Engineer: The target is the flagellar protein FliT from Pantoea: MHSQQVSINVYALAIRKLAAAHQTGEDLSDVKHQVDAVIQAMKEEMAVDKMVQIEMWGELLTILDSCSRNTAHPSWITVINHARYRVKSRKNTAVQYYRQISA

The starting antibody Fv, numbered sequentially along each chain, is: VH: QVQLQQWGAGLLKPSETLSLTCGVYGESLSIVLWSWVRQPPGKRLEWIGEILRLNLILYHPSLKSRVTISLDMSKNQFSLNLTSVTAADTAVYFCARRDYDIGALSGPWGQGTLVTVSS VL: DIQMTQSPSFVSASVGDRVTITCRASQGFVIDFAWYQQKPGKAPKLVIYAAQNHDSGVPSRFSGSGSGTEFTLTISSLQPEDFATYYCQHLLFFNSFGQGTKLEIK

Analyst: Every structure and binding effect here is computed, not measured.

Engineer: What happens with heavy-chain leucine 56 to isoleucine, plus light-chain leucines 91 and 92 to phenylalanine?

Analyst: They are predicted to be strongly deleterious. In CDR-H2, Leu56 lies against target Tyr11 and Val38. In CDR-L3, Leu91's backbone hydrogen-bonds to target Lys17, while Leu92 meets Arg16 and Trp76. The variant has no reliable pose, leaving the cause unclear.

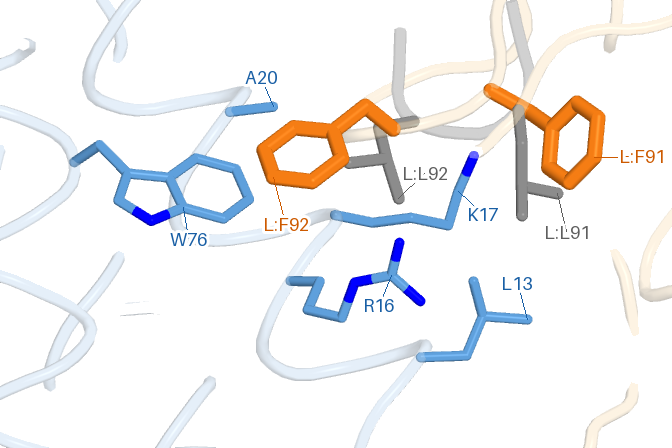
Light-chain leucines 91 and 92 to phenylalanine, overlaid on the earlier pose near target Arg16, Lys17 and Trp76, with old side chains gray, new ones orange and the target blue. Only one of the repeated predictions is pictured each time, with dashes for its possible hydrogen bonds; the discussion ignores those that don't recur across predictions.

Engineer: And heavy-chain leucine 52 to glycine, with light-chain leucine 91 to glycine and phenylalanine 93 to valine?

Analyst: These are predicted to destabilize the complex severely, and no dependable pose emerges. Glycine removes the CDR-H2 side chain covering target Val10 and Ala14, a plausible cost. The light-chain edits near target Lys17 may also contribute.

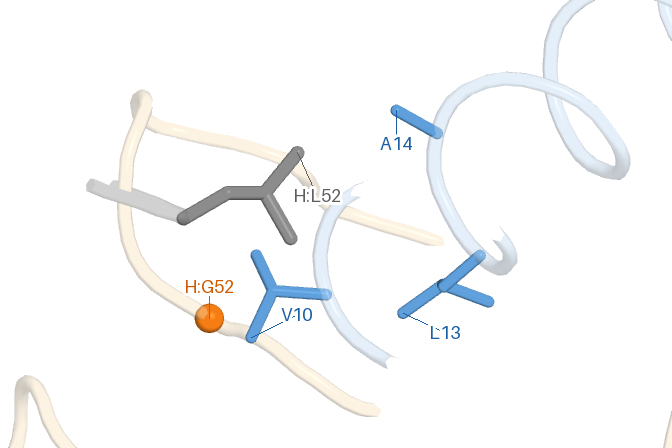
Heavy-chain leucine 52 to glycine, beside target Val10 and Ala14.

Engineer: What about heavy-chain glutamate 50 to tyrosine and tyrosine 100 to asparagine?

Analyst: The pair is predicted to be highly deleterious, with placement uncertain. Glu50 grazes target Lys17, and CDR-H3's Tyr100 rests on Val10. Losing either a complementary charge or a nonpolar contact could hurt.

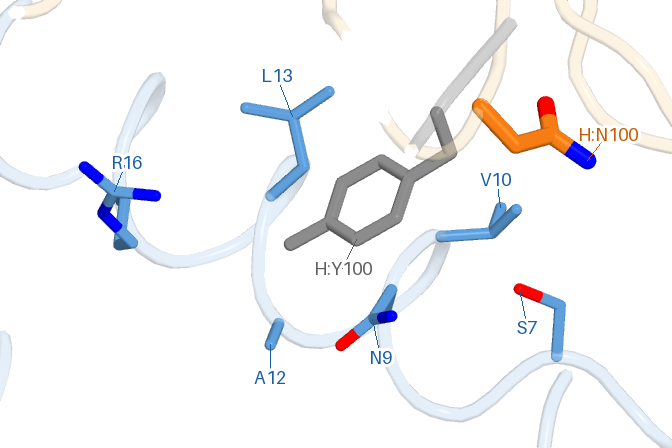
Heavy-chain tyrosine 100 to asparagine, near target Val10 and Leu13.

Engineer: How does heavy-chain leucine 52 to phenylalanine fare?

Analyst: It is predicted to stabilize the complex and becomes the best design so far. The ring keeps target Val10 and Ala14 and reaches Leu13, while heavy-chain Leu33 joins in on Val10. Broader coverage of this hydrophobic helix face apparently outweighs losing light-chain Val30's contact with target Asn70 and Leu91's hydrogen bond.

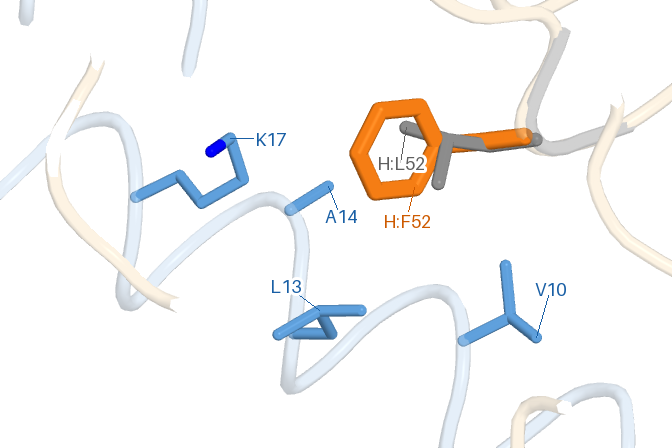
Heavy-chain leucine 52 to phenylalanine, beside target Val10, Leu13 and Ala14.

Engineer: Then heavy-chain asparagine 55 to methionine, with light-chain phenylalanines 93 and 94 to aspartate?

Analyst: A large destabilization is predicted, without a trustworthy pose. Methionine cannot reproduce Asn55's hydrogen bond to target Glu44. The aspartates put charge where rings cover target Ala20, Ala21 and Lys17, probably an unfavorable exchange.

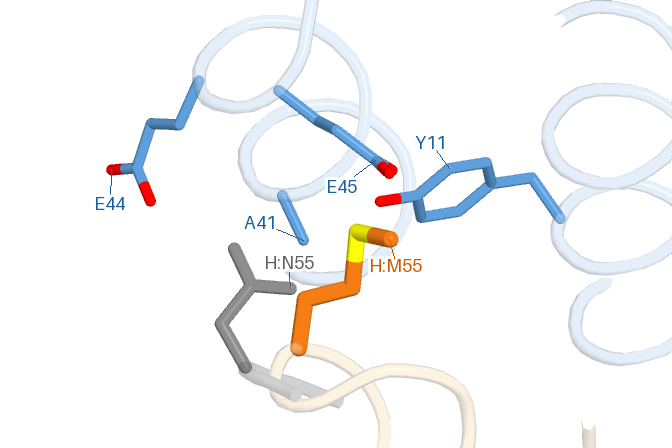
Heavy-chain asparagine 55 to methionine, overlaid on the earlier pose near target Ala41 and Glu44.

Engineer: What of heavy-chain leucine 33 to phenylalanine, with light-chain phenylalanine 29 to leucine and aspartate 32 to valine?

Analyst: They are predicted to be very deleterious, and the pose is unresolved. Leu33 contacts target Val10. In CDR-L1, Phe29 meets target Trp76, and Asp32 forms a salt bridge with Arg16 that valine cannot make. Any of these edits could be responsible.

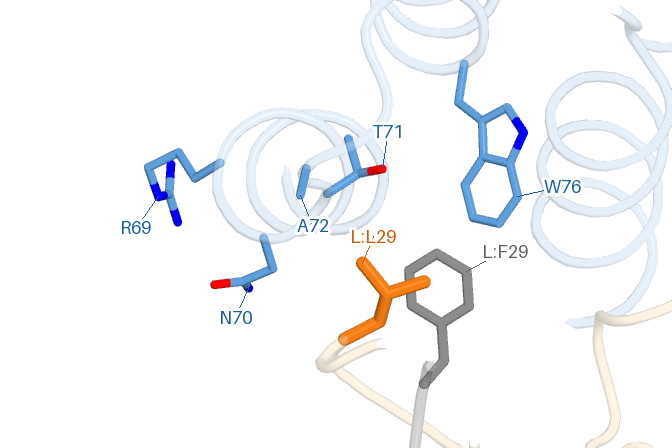
Light-chain phenylalanine 29 to leucine, near target Trp76.

Engineer: And heavy-chain isoleucine 31 to asparagine with leucine 54 to proline?

Analyst: This pair is predicted to be beneficial and is carried forward. Ile31, in CDR-H1, only brushes target Val6, and neither new residue holds a contact. Heavy-chain Tyr100 moves from target Val6 to Leu13. Proline might stiffen CDR-H2, but the contacts don't explain the gain.

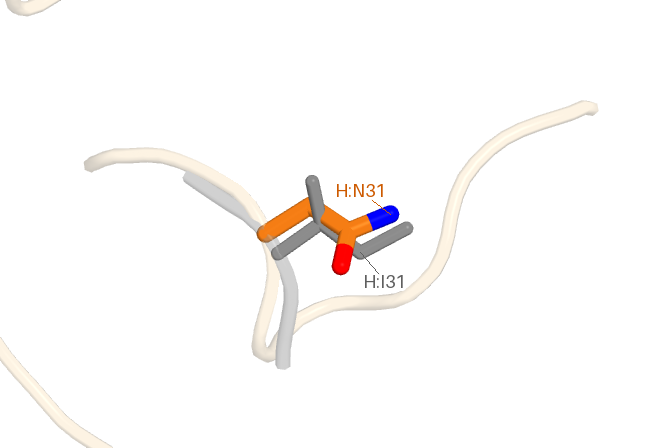
Heavy-chain isoleucine 31 to asparagine, with no target residue nearby.

Engineer: Does heavy-chain leucine 58 to isoleucine matter?

Analyst: It is predicted to be neutral, so leucine stays. Both isomers rest on target Ala14, suggesting that this CDR-H2 site tolerates either branching pattern.

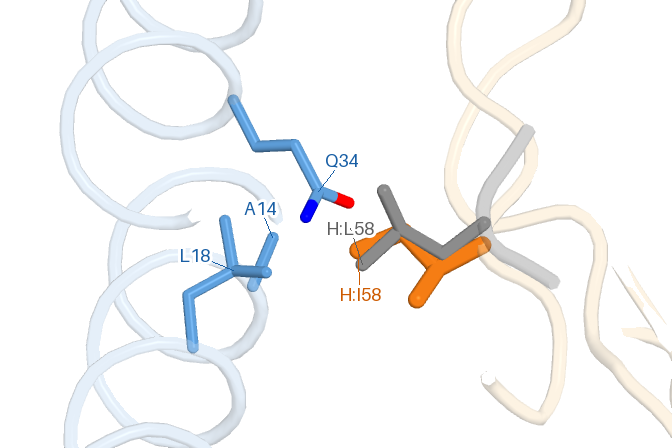
Heavy-chain leucine 58 to isoleucine, beside target Ala14.

Engineer: What about heavy-chain leucine 56 to isoleucine alone?

Analyst: That is predicted to destabilize the complex sharply, leaving no credible pose. Isoleucine branches closer to the backbone and may fit poorly against target Tyr11 and Val38. This edit could account for the first round's result by itself.

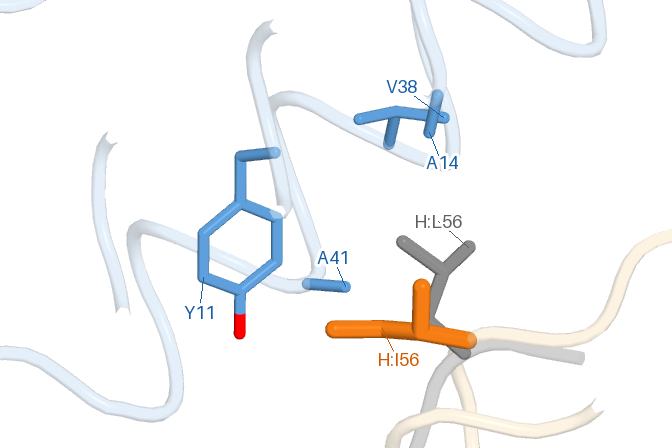
Heavy-chain leucine 56 to isoleucine, overlaid on the earlier pose near target Tyr11 and Val38.

Engineer: And light-chain valine 30 to proline?

Analyst: The predicted effect is neutral, and the edit is not kept. Neither side chain steadily touches the target from CDR-L1. Heavy-chain Tyr100 releases target Leu13 at no apparent cost.

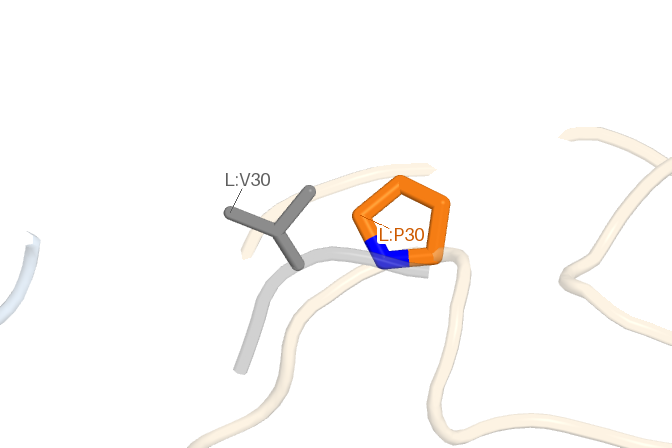
Light-chain valine 30 to proline, with the old binder overlaid on the new pose and no target residue nearby.

Engineer: How about heavy-chain serine 30 to glycine with light-chain isoleucine 31 to leucine?

Analyst: Together they are predicted to be deleterious. Neither position holds the target, so the effect seems indirect. Heavy-chain Leu58 gains target Lys17 and Leu18, but heavy-chain Phe52 loses Leu13 and Ala14, and Arg53 leaves Val10.

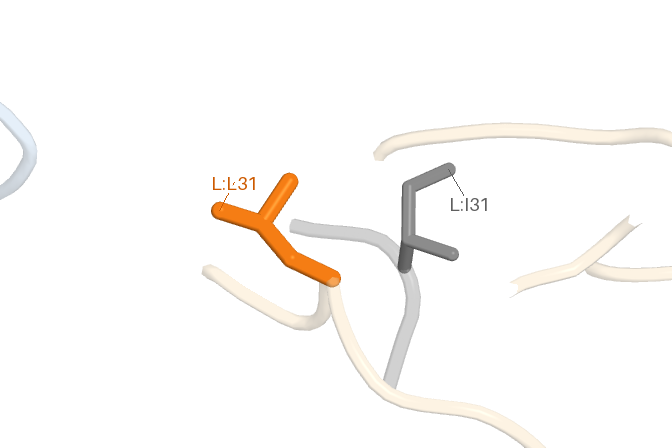
Light-chain isoleucine 31 to leucine, with no target residue nearby.

Engineer: What follows from heavy-chain asparagine 55 to glycine and tyrosine 100 to alanine?

Analyst: They are predicted to destabilize the complex. Glycine gives up Asn55's packing and hydrogen bond at target Ala41. Alanine retains target Asn9 and Val10 but not Leu13. Heavy-chain Phe52 also slips off Leu13 and Ala14, and a new salt bridge from heavy-chain Glu50 to target Lys17 evidently doesn't compensate.

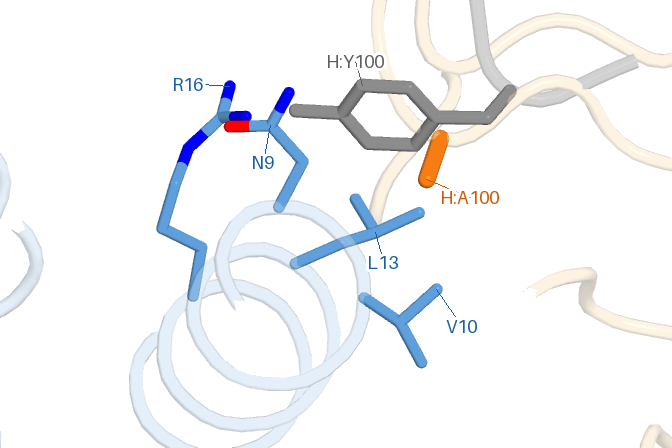
Heavy-chain tyrosine 100 to alanine, near target Asn9, Val10 and Leu13.

Engineer: And heavy-chain glycine 103 to phenylalanine?

Analyst: It is predicted to be neutral, so glycine remains. Like glycine, the ring finds no lasting target contact from this part of CDR-H3. Heavy-chain Tyr100 trades target Leu13 for Val6.

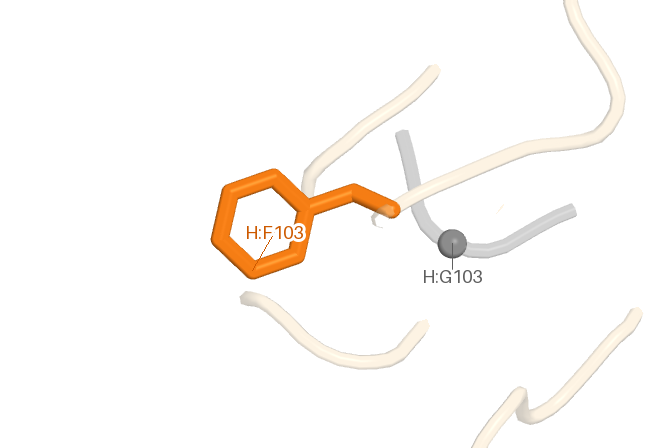
Heavy-chain glycine 103 to phenylalanine, with no target residue nearby.

Engineer: What about heavy-chain leucine 56 to valine and leucine 58 to methionine?

Analyst: The prediction is strongly deleterious. The pose shifts: valine keeps target Val38 but loses Tyr11, and methionine moves from Ala14 to Lys17 and Leu18. Heavy-chain Phe52 loses Leu13 and Ala14 too. Valine branches early, as isoleucine does, which hints at the same shape problem, though methionine may contribute.

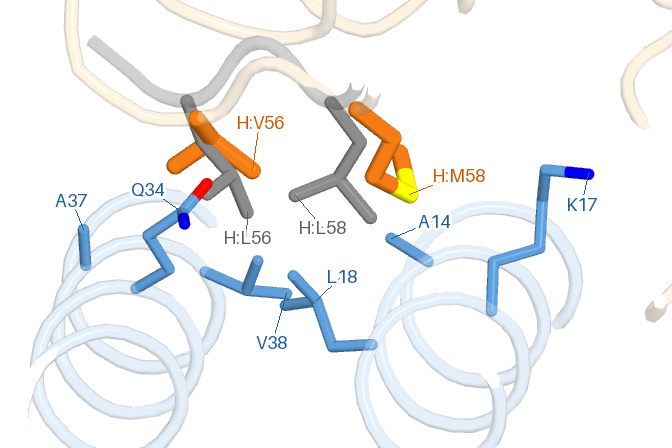
Heavy-chain leucine 56 to valine and leucine 58 to methionine, with the old binder overlaid on the new pose near target Ala14, Lys17, Leu18 and Val38.

Engineer: Then light-chain leucine 92 to methionine and phenylalanine 93 to isoleucine?

Analyst: These are predicted to destabilize the complex greatly, with no convincing pose. Leu92 lies against target Arg16 and Trp76, Phe93 against Ala20 and Thr24, and both backbones hydrogen-bond to Lys17. The replacements remain hydrophobic, so shape probably matters here.

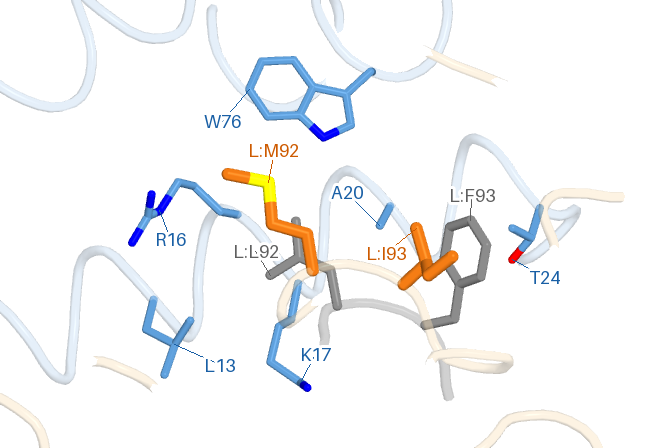
Light-chain leucine 92 to methionine and phenylalanine 93 to isoleucine, near target Arg16, Lys17, Ala20 and Trp76.

Engineer: What of heavy-chain valine 32 to proline, with light-chain valine 30 to proline and isoleucine 31 to leucine?

Analyst: The combination is predicted to be beneficial and becomes the best design so far. None of these positions steadily contacts the target, before or after, and heavy-chain Tyr100 switches from target Leu13 to Val6. The prolines may restrain CDR-H1 and CDR-L1, but the contacts single out no cause.

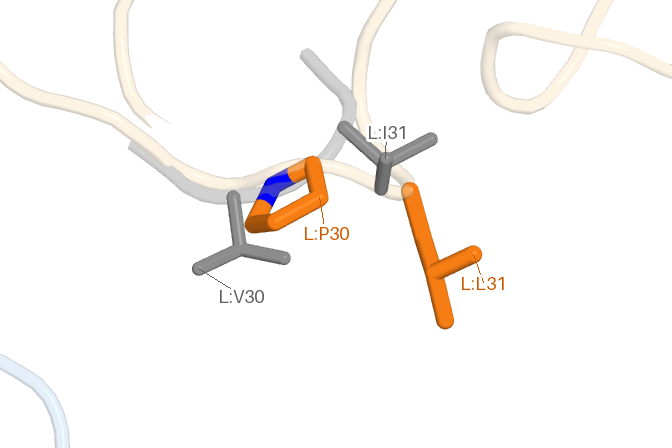
Light-chain valine 30 to proline and isoleucine 31 to leucine, with no target residue nearby.

Engineer: And heavy-chain arginine 53 to tryptophan?

Analyst: It is predicted to be severely deleterious. From CDR-H2, arginine lies along target Val10 and Tyr11 and forms a salt bridge with Glu45. Tryptophan merely touches Glu45, with no charge to pair with it. Neighboring Asn55 loses its hydrogen bond to target Ala41, and Leu56 loses Tyr11, so the disruption appears to spread.

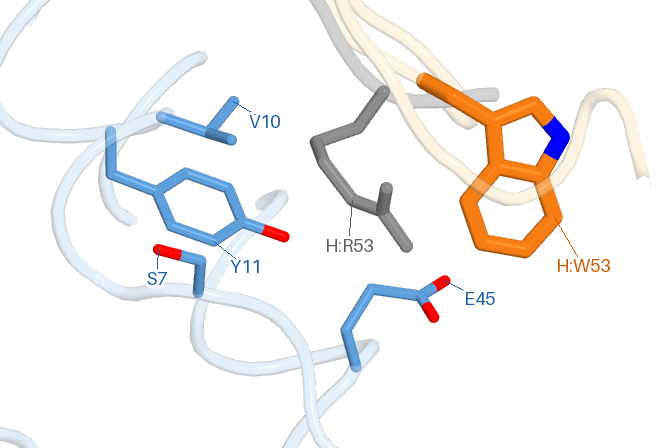
Heavy-chain arginine 53 to tryptophan, near target Val10, Tyr11 and Glu45.

Engineer: How do heavy-chain tyrosine 100 to alanine and light-chain leucine 91 to tyrosine compare?

Analyst: They are predicted to destabilize the complex. Alanine touches target Asn9 and Val10 instead of Val6. Tyr91 preserves the backbone hydrogen bond to target Lys17, but light-chain Phe93 loses its own, and heavy-chain Arg98 comes near that lysine, possibly repelling it.

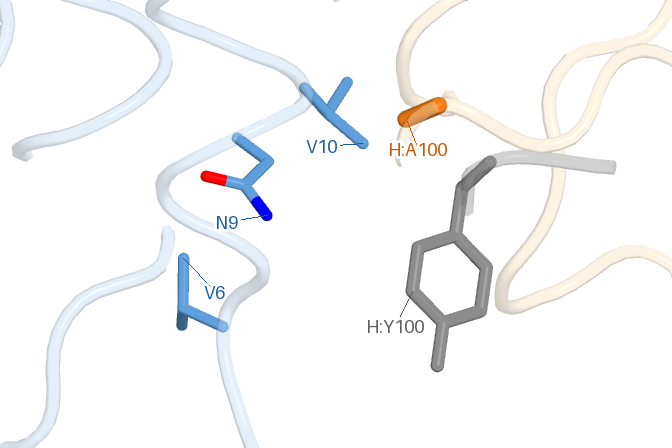
Heavy-chain tyrosine 100 to alanine, near target Val6, Asn9 and Val10.

Engineer: Which design is best overall?

Analyst: The one from round sixteen, predicted to be far better than the start, with a confidently modelled interface. It carries heavy-chain Asn31, Pro32, Phe52 and Pro54, and light-chain Pro30 and Leu31.

Its sequence is: VH: QVQLQQWGAGLLKPSETLSLTCGVYGESLSNPLWSWVRQPPGKRLEWIGEIFRPNLILYHPSLKSRVTISLDMSKNQFSLNLTSVTAADTAVYFCARRDYDIGALSGPWGQGTLVTVSS VL: DIQMTQSPSFVSASVGDRVTITCRASQGFPLDFAWYQQKPGKAPKLVIYAAQNHDSGVPSRFSGSGSGTEFTLTISSLQPEDFATYYCQHLLFFNSFGQGTKLEIK

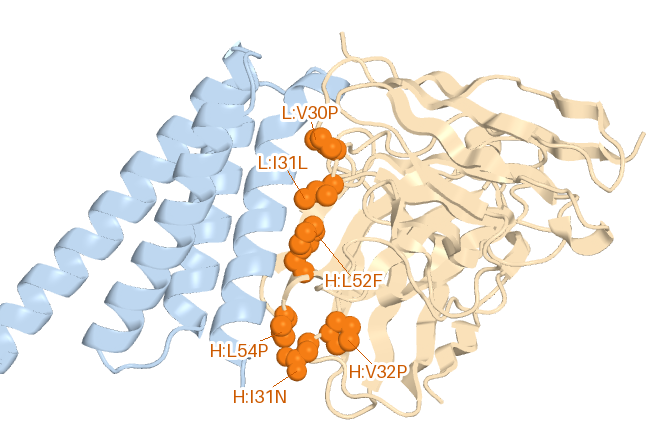
The final complex, with the target pale blue, the binder pale orange and changed side chains as orange spheres.

Engineer: What does this target want from a binder?

Analyst: The predictions favor hydrophobic coverage of target Val10, Leu13 and Ala14, with phenylalanine at heavy-chain 52. Nearby, they favor heavy-chain Arg53 pairing with target Glu45, Asn55 hydrogen-bonding to Tyr11 and Ala41, and Leu56 against Tyr11 and Val38. Heavy-chain 58 accepts leucine or isoleucine.

On the light chain, the favored design puts Phe29 and Leu92 against target Trp76, Asp32 opposite Arg16, and Phe93 and Phe94 over Ala20 and Ala21, with CDR-L3's backbone holding Lys17. Prolines outside the contact surface may help.

The clearest edits to avoid are isoleucine at heavy-chain 56 and tryptophan at 53. Shrinking heavy-chain Tyr100 or replacing CDR-L3's hydrophobic residues is also disfavored, though that evidence comes only from combined edits.